Designing a nanobody against a ChrR-like cupin protein

The target is a ChrR-like cupin domain-containing protein from Actinomycetota, and the sequence used here may be a single domain of it. Its binding site combines beta strands with neighbouring loops and presents aromatic, aliphatic and acidic side chains. Nothing here was measured in an experiment; both the structures and the binding effects are computational predictions.

Target sequence: MIPSLEGWEIGRAQGIDWSPWGQEGNARAKVIGSADGYFVALVEADAGYRGTPHEHKYAEFFYLLAGQIRNQGQVLAAGDGYAAAAGSTHEDFEALTPSTYLSIFKI

Starting nanobody sequence: QLQLVESGGGLVQAGGSLRLSCTASGSSIYMGWFRQGPGKEREFVASIFSNGRSTYYVDSVKGRFTISRDNAKNTLYLQMNSLKSEDTAVYYCAAGNPDYSEEDFHWGKGTRVTVSS

In silico complex, binder last:
Amino acid sequence: MIPSLEGWEIGRAQGIDWSPWGQEGNARAKVIGSADGYFVALVEADAGYRGTPHEHKYAEFFYLLAGQIRNQGQVLAAGDGYAAAAGSTHEDFEALTPSTYLSIFKI
Amino acid sequence: QLQLVESGGGLVQAGGSLRLSCTASGSSIYMGWFRQGPGKEREFVASIFSNGRSTYYVDSVKGRFTISRDNAKNTLYLQMNSLKSEDTAVYYCAAGNPDYSEEDFHWGKGTRVTVSS
């Protein structure tokens, strides 16, 4: 008997096309799946990609798979990550090298 | 830069159906429908990601509205069934990505939906 996948989204990254990410043409992403308004994006960013400053309406989660980024003045390397609470301010995100990461957001 | 043009709005009786369309001038990882009723703030209705299957709906439209997209045509759809008078609003197509605040999304000019009782 095959377990139910009701309420599940299974994302197979090789079967998902890249879509533009950010405003500068220097990043791309695949949406792996979503639930309850949250989604998991696999992001590939060129060195120099910058996130747009904003306030977090909902919690945000991040995990760095490869490369180095600066986030809120803190340099993170592969294996590092963060969680940001709703109501926090995100002012500084930059890929210092070509980077690959997971971002989990709700819009 | 990214341009969004909605169509399909109109006058319909309660219990009726309408299908809204939004044609985009390019691709976007996130597309959604928002609406603004008379004297109300703009509210989220439904969203869909570029994988075509990751969707989310506000509770008041679940089971009645279906969002979909055709990436080859850069077109977003909203099938609205079992319409109620409270669905009366200007419906806006939006596109962006998750690191934008909502104010920085690209927005269409809207299409008016009026549901008569």

Residues are numbered sequentially along each chain, without an antibody numbering scheme. In the starting design, binder I29 rests against target S19, W21, A29 and V31, binder F49 against target V31, F39 and I107, and binder P98 against target W21, F39 and F105. The binder has an F105 of its own, which joins its Y30 in touching target I107. Each step mutates the current lead, the best design so far, beginning with this one.

When Y30→I/N51→Y is introduced into the starting design, predicted binding is greatly weakened. Binder Y30 originally lies against target I107, and binder N51 hydrogen bonds to the backbone of target V31. The variant cannot be placed reliably on the target, so its contacts are unknown. Isoleucine may lack the reach of the ring, or tyrosine may be too bulky for the asparagine's place.

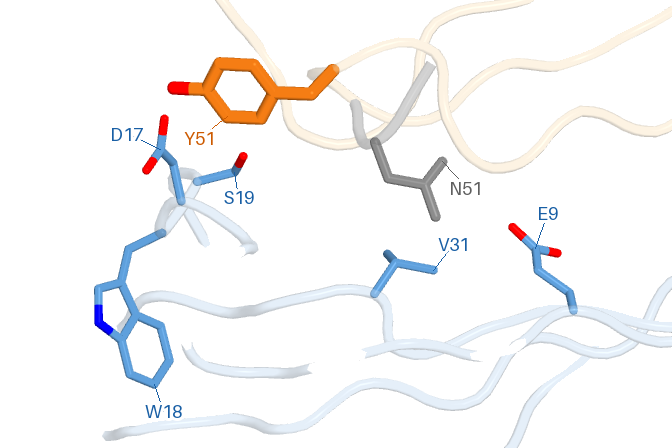
Binder N51→Y is shown near target S19 and V31, with the old side chain gray, the new one orange and target residues blue. Here and below, any dashes link polar atoms that lie close in one sampled model; a bond that most other predictions lack is treated as absent in the text.

D99→T is flagged as a possible gain in predicted affinity. The aspartate's hydrogen bond to target Y49 gives way to threonine packing against target F105, which suggests that an uncharged side chain suits this aromatic neighbourhood. Binder N51 also gains packing on target V31, although binder Y56 and P98 lose some contacts. This variant becomes the current lead.

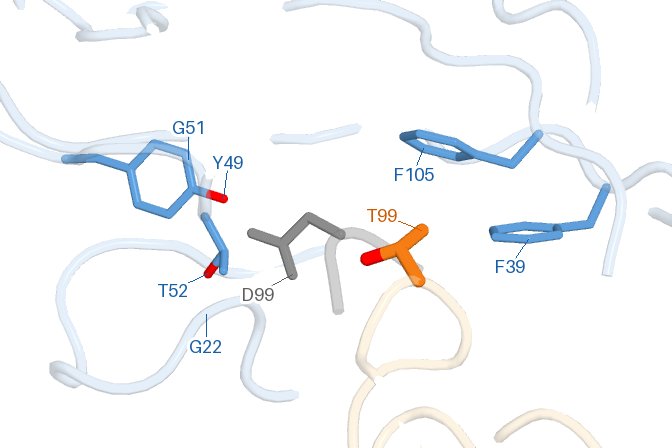
Binder D99→T is shown with target Y49, T52 and F105.

I29→L/R53→V seems to enhance affinity in the model. Leucine keeps the contacts with target S19, W21 and V31 while releasing A29. Valine gives up the arginine's hydrogen bond to the target I10 backbone and only grazes target E9. Elsewhere, binder Y56 returns to target D36 and G37, and binder N97 meets target P20. This step alone cannot divide the credit, and both mutations are carried forward.

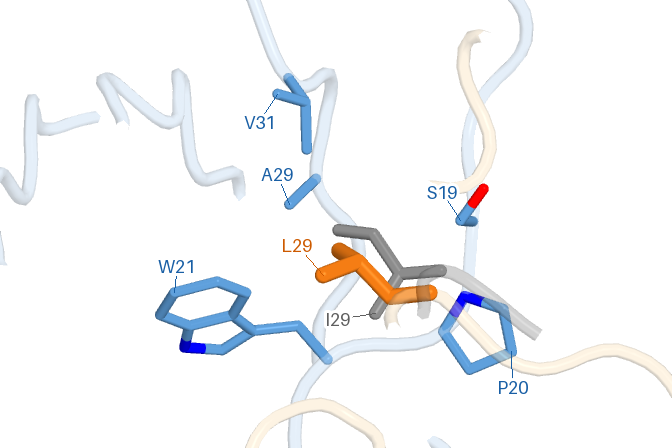
Binder I29→L is shown among target S19, W21, A29 and V31.

After Y100→R, the computed affinity for the target is lower. In the current lead, the tyrosine lies against target H54 and F105. Arginine keeps the first contact and forms a salt bridge with target E60, but leaves target F105. In this setting, the new charge pair apparently does not repay the loss of the ring, so tyrosine stays.

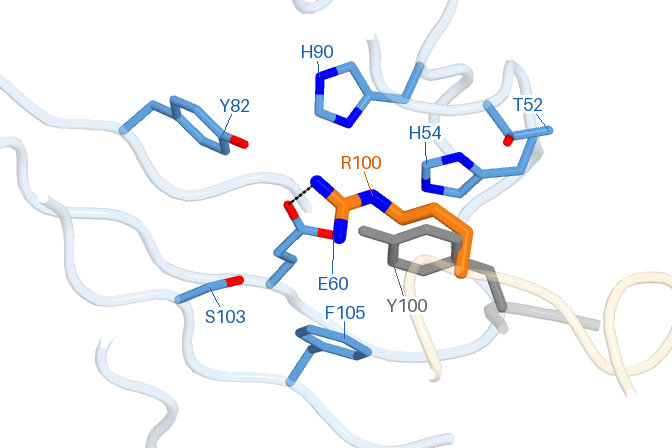
Binder Y100→R is shown with target H54, E60 and F105.

Were the binder to take on S101→H, the expected result would be a large loss of binding. Serine has no lasting contact with the target, whereas histidine reaches target H54. However, binder N51 stops packing against target V31, and a backbone-to-backbone hydrogen bond that the current lead makes between binder N97 and target G22 disappears. Accommodating the ring may shift the loop, and the mutation is dropped.

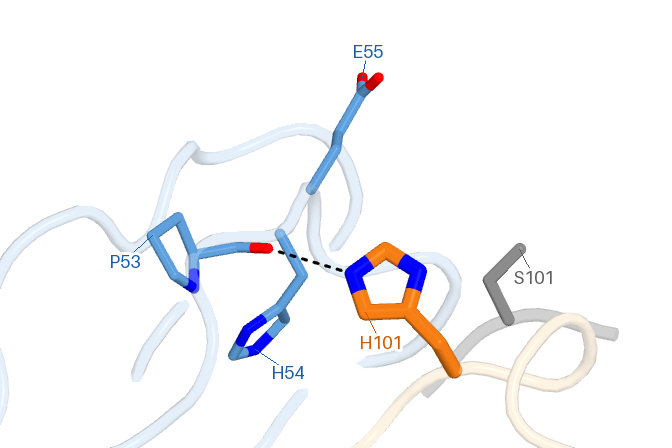
Binder S101→H is shown beside target P53, H54 and E55.

When V53→R/S101→H is introduced into the current lead, modelled binding is weakened. Arginine brushes target E9, I10, G11 and I16, where valine brushes only E9. Histidine again meets target H54, and the same contacts with target V31 and G22 are lost. The decline is milder than with histidine alone, so arginine may soften it, but neither mutation is kept.

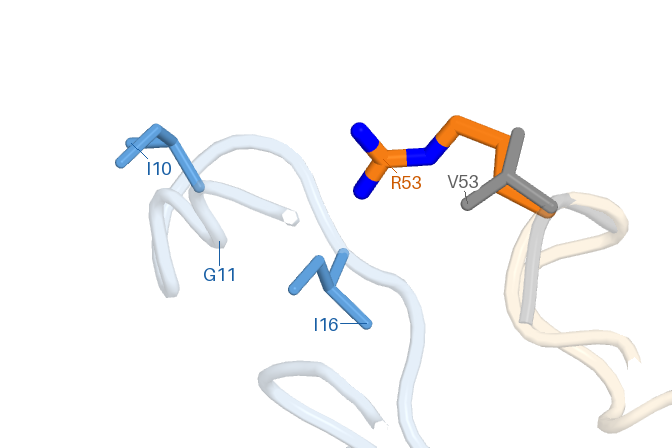
Binder V53→R is shown near target I10, G11 and I16.

Y100→R/S101→H is flagged as a possible loss of predicted affinity. Arginine retains the tyrosine's packing on target H54 and F105, and adds a salt bridge to target E60 and a hydrogen bond to target S103. Histidine touches target H54 and bonds to the target E55 backbone. Yet binder N51 again loses its packing on target V31, hinting that local gains come at a cost elsewhere. The current lead stands.

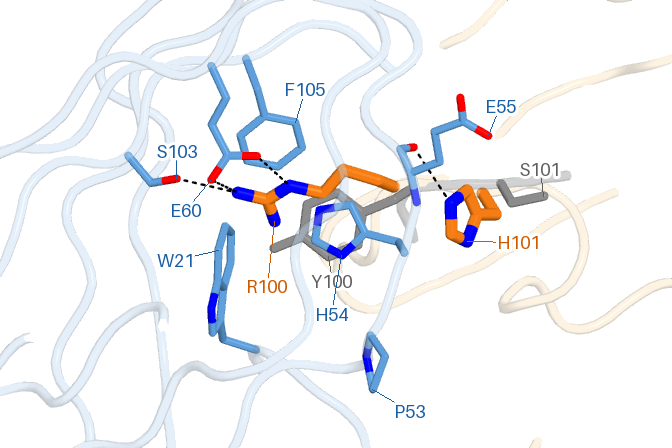
Binder Y100→R/S101→H is shown with target H54, E55, E60, S103 and F105.

Y30→F/F105→Y seems to diminish predicted affinity sharply. One binder ring loses a hydroxyl and the other gains one. Both previously sit against target I107, but now F30 only skims it and Y105 has no stable partner. Binder N97 also loses its hold on target P20 and G22. Even conservative aromatic exchanges can apparently unsettle this patch, and the pair is set aside.

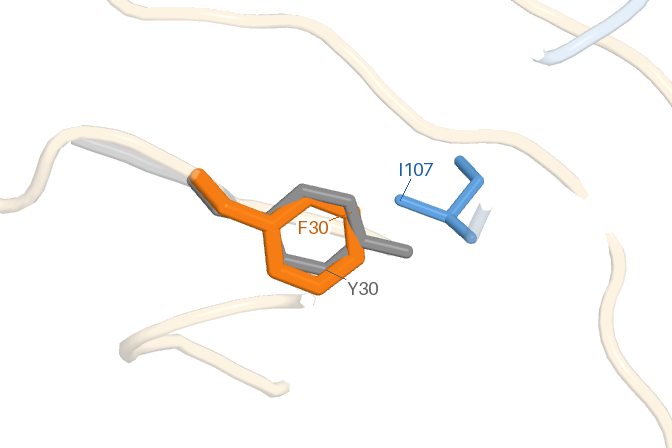
Binder Y30→F is shown next to target I107.

After T55→R/F105→Y, the computed affinity is much lower. Binder T55 lightly touches target E9 and S34, while arginine finds no consistent contact. Binder Y105 again engages target I107 less than phenylalanine does. The extra hydroxyl may be unwelcome beside this nonpolar side chain, though the mutation is never tested alone. The current lead is unchanged.

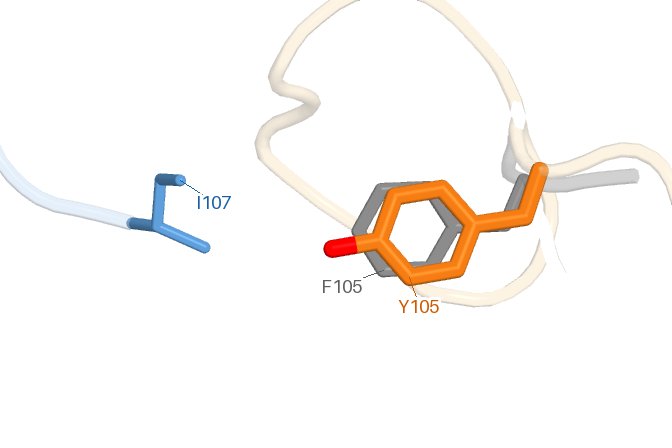
Binder F105→Y is shown next to target I107.

Were the binder to take on S28→T/S101→N, the expected result would be essentially no change in binding. Neither position holds a steady contact with the target before or after. These modest polar side chains probably face solvent, where exchanging them matters little. The current lead keeps both serines.

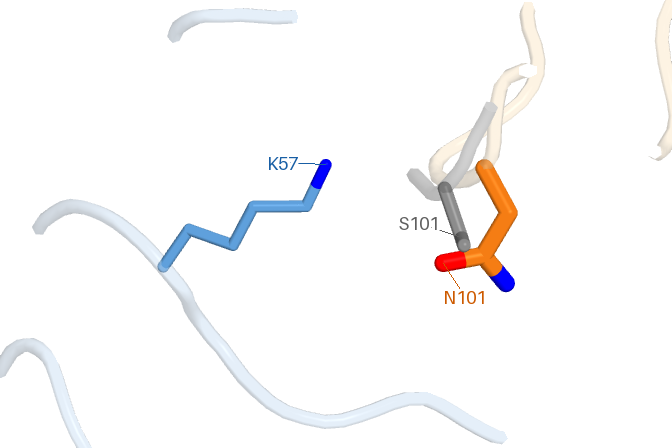
Binder S101→N is shown with target K57.

When Y30→V/F49→V is introduced, predicted binding is severely weakened, and no dependable bound arrangement emerges. In the current lead, these two binder rings together cover target V31, F39 and I107. Valine is also hydrophobic, but it is probably too short to fill the same space. Both aromatic residues are retained.

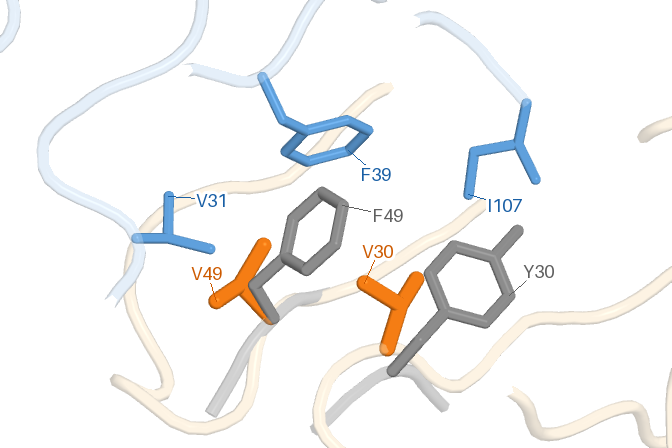
Binder Y30→V/F49→V is shown with target V31, F39 and I107.

F49→E/N51→Y is flagged as a possible large loss of predicted affinity. Both original residues contact target V31, one through its ring and the other through packing and a hydrogen bond to the backbone. The variant's placement is too uncertain to read contacts from. Burying a carboxylate against a nonpolar patch would be costly, though the tyrosine may also contribute. Neither is adopted.

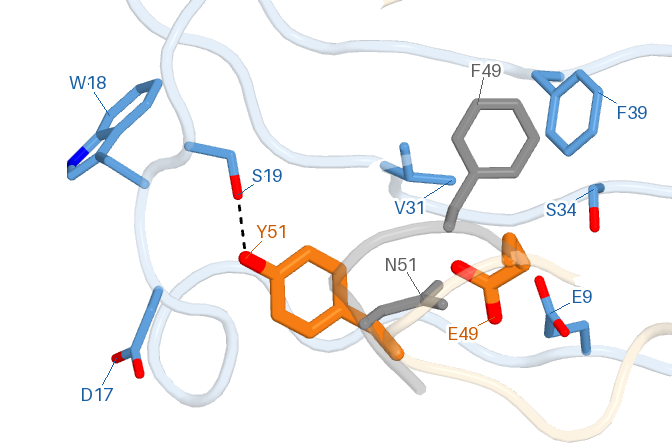
Binder F49→E/N51→Y is shown near target S19, V31 and F39.

V53→I/P98→D seems to diminish modelled affinity greatly. Isoleucine, like valine, only grazes target E9. Aspartate keeps the proline's contact with target W21, touches G22 and hydrogen bonds to Y49, but leaves target F105. The backbone pairing of binder N97 with target G22 is replaced by other contacts, and binder N51 loses its packing. Proline's rigid, nonpolar ring plausibly suits this aromatic surface better, and the current lead stays.

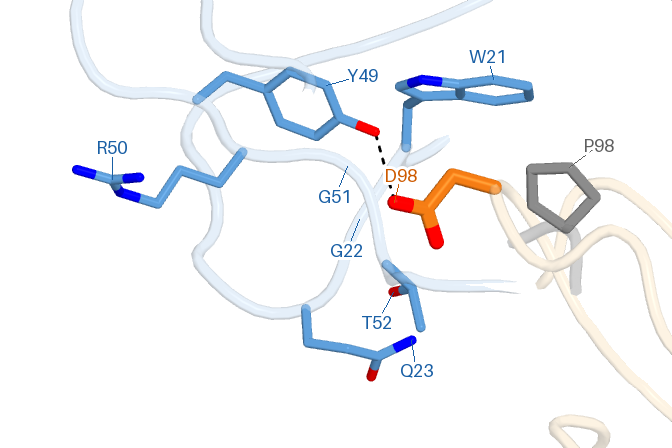
Binder P98→D is shown with target W21, G22 and Y49.

After L29→I, which restores the starting residue, the predicted affinity is much lower. Isoleucine touches the same target S19, W21 and V31 and adds A29, so the local contacts do not explain the drop. The backbone bond between binder N97 and target G22 is lost, however, suggesting that side-chain branching affects how the binder seats against this target loop. With valine at binder position 53, leucine is clearly preferred and is kept.

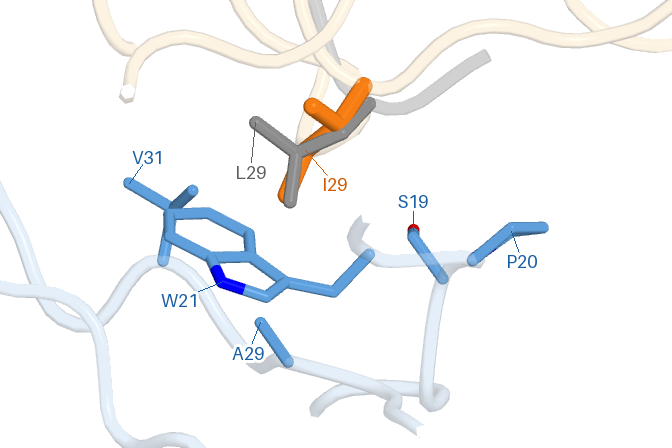
Binder L29→I is shown among target S19, W21, A29 and V31.

Were the binder to take on T99→P/Y100→R, the expected result would be an improvement in binding. Threonine by now only skims target F105 and I107, whereas proline settles against I107. Arginine preserves the tyrosine's packing on target H54 and F105 while adding the salt bridge to target E60. Since arginine alone is unfavorable, proline makes the difference here, perhaps by stiffening the loop so that arginine can both pack and pair its charge. Proline alone is untested. The double mutant becomes the current lead.

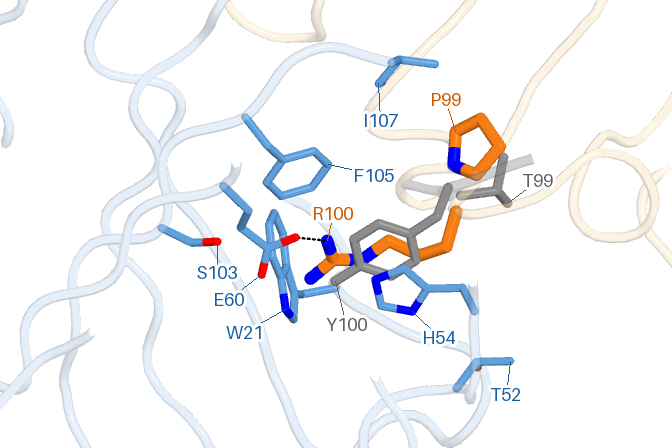
Binder T99→P/Y100→R is shown with target H54, E60, F105 and I107.

When S54→H is introduced into this lead, computed binding is greatly weakened. Histidine keeps the serine's hydrogen bond to target E9, bonds to the target V31 backbone and presses against target V31, G33 and F39. Meanwhile, binder L29 and N51 lose all their contacts with target V31. The larger side chain appears to displace its neighbours, so serine stays.

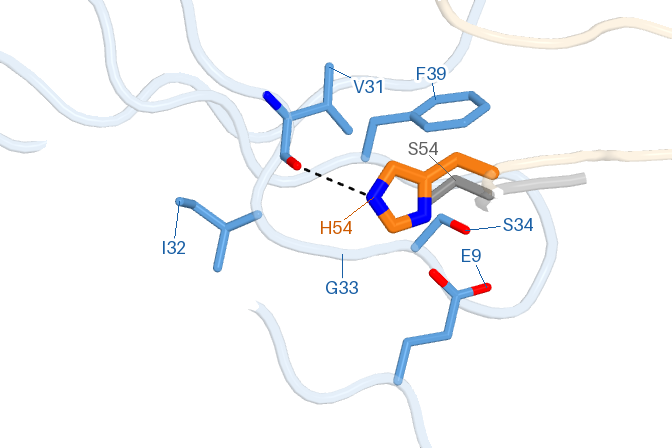
Binder S54→H is shown with target E9, V31, G33 and F39.

The best design in the series carries I29→L/R53→V/D99→P/Y100→R. It ranks far above the start in predicted binding, and its interface is modelled with confidence.

Final nanobody sequence: QLQLVESGGGLVQAGGSLRLSCTASGSSLYMGWFRQGPGKEREFVASIFSNGVSTYYVDSVKGRFTISRDNAKNTLYLQMNSLKSEDTAVYYCAAGNPPRSEEDFHWGKGTRVTVSS

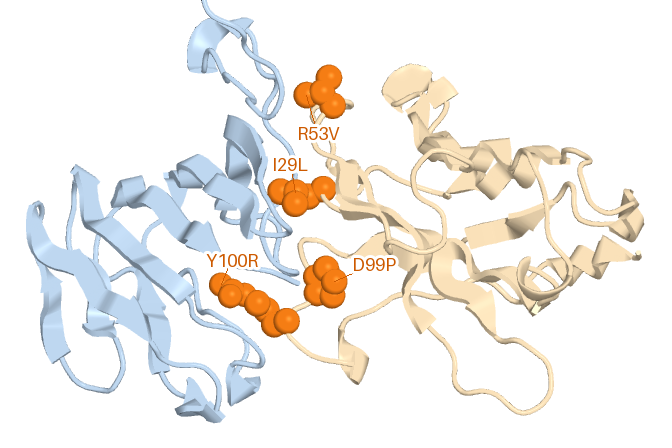
The whole final complex is shown with the target pale blue, the binder pale orange and the side chains that differ from the start as orange spheres.

The predictions favor a binder that covers the target's nonpolar W21, V31, F39, F105 and I107 with closely fitting side chains. On the binder, that means leucine at 29 and, judging from paired mutations, tyrosine at 30, phenylalanine at 49 and 105, and proline at 98. Arginine at binder position 100 reaches target E60, but improves on the lead only when accompanied by proline at 99.

Around this core, the predictions favor compact polar residues: binder S50, N51 and S54 bonding to target S19, the V31 backbone and E9, and binder N97 pairing its backbone with target G22. They disfavor histidine at binder positions 54 and 101, and variants that shrink the core rings or replace them with acidic side chains. An added contact is best avoided when it comes at the expense of the existing hold on target V31 or G22.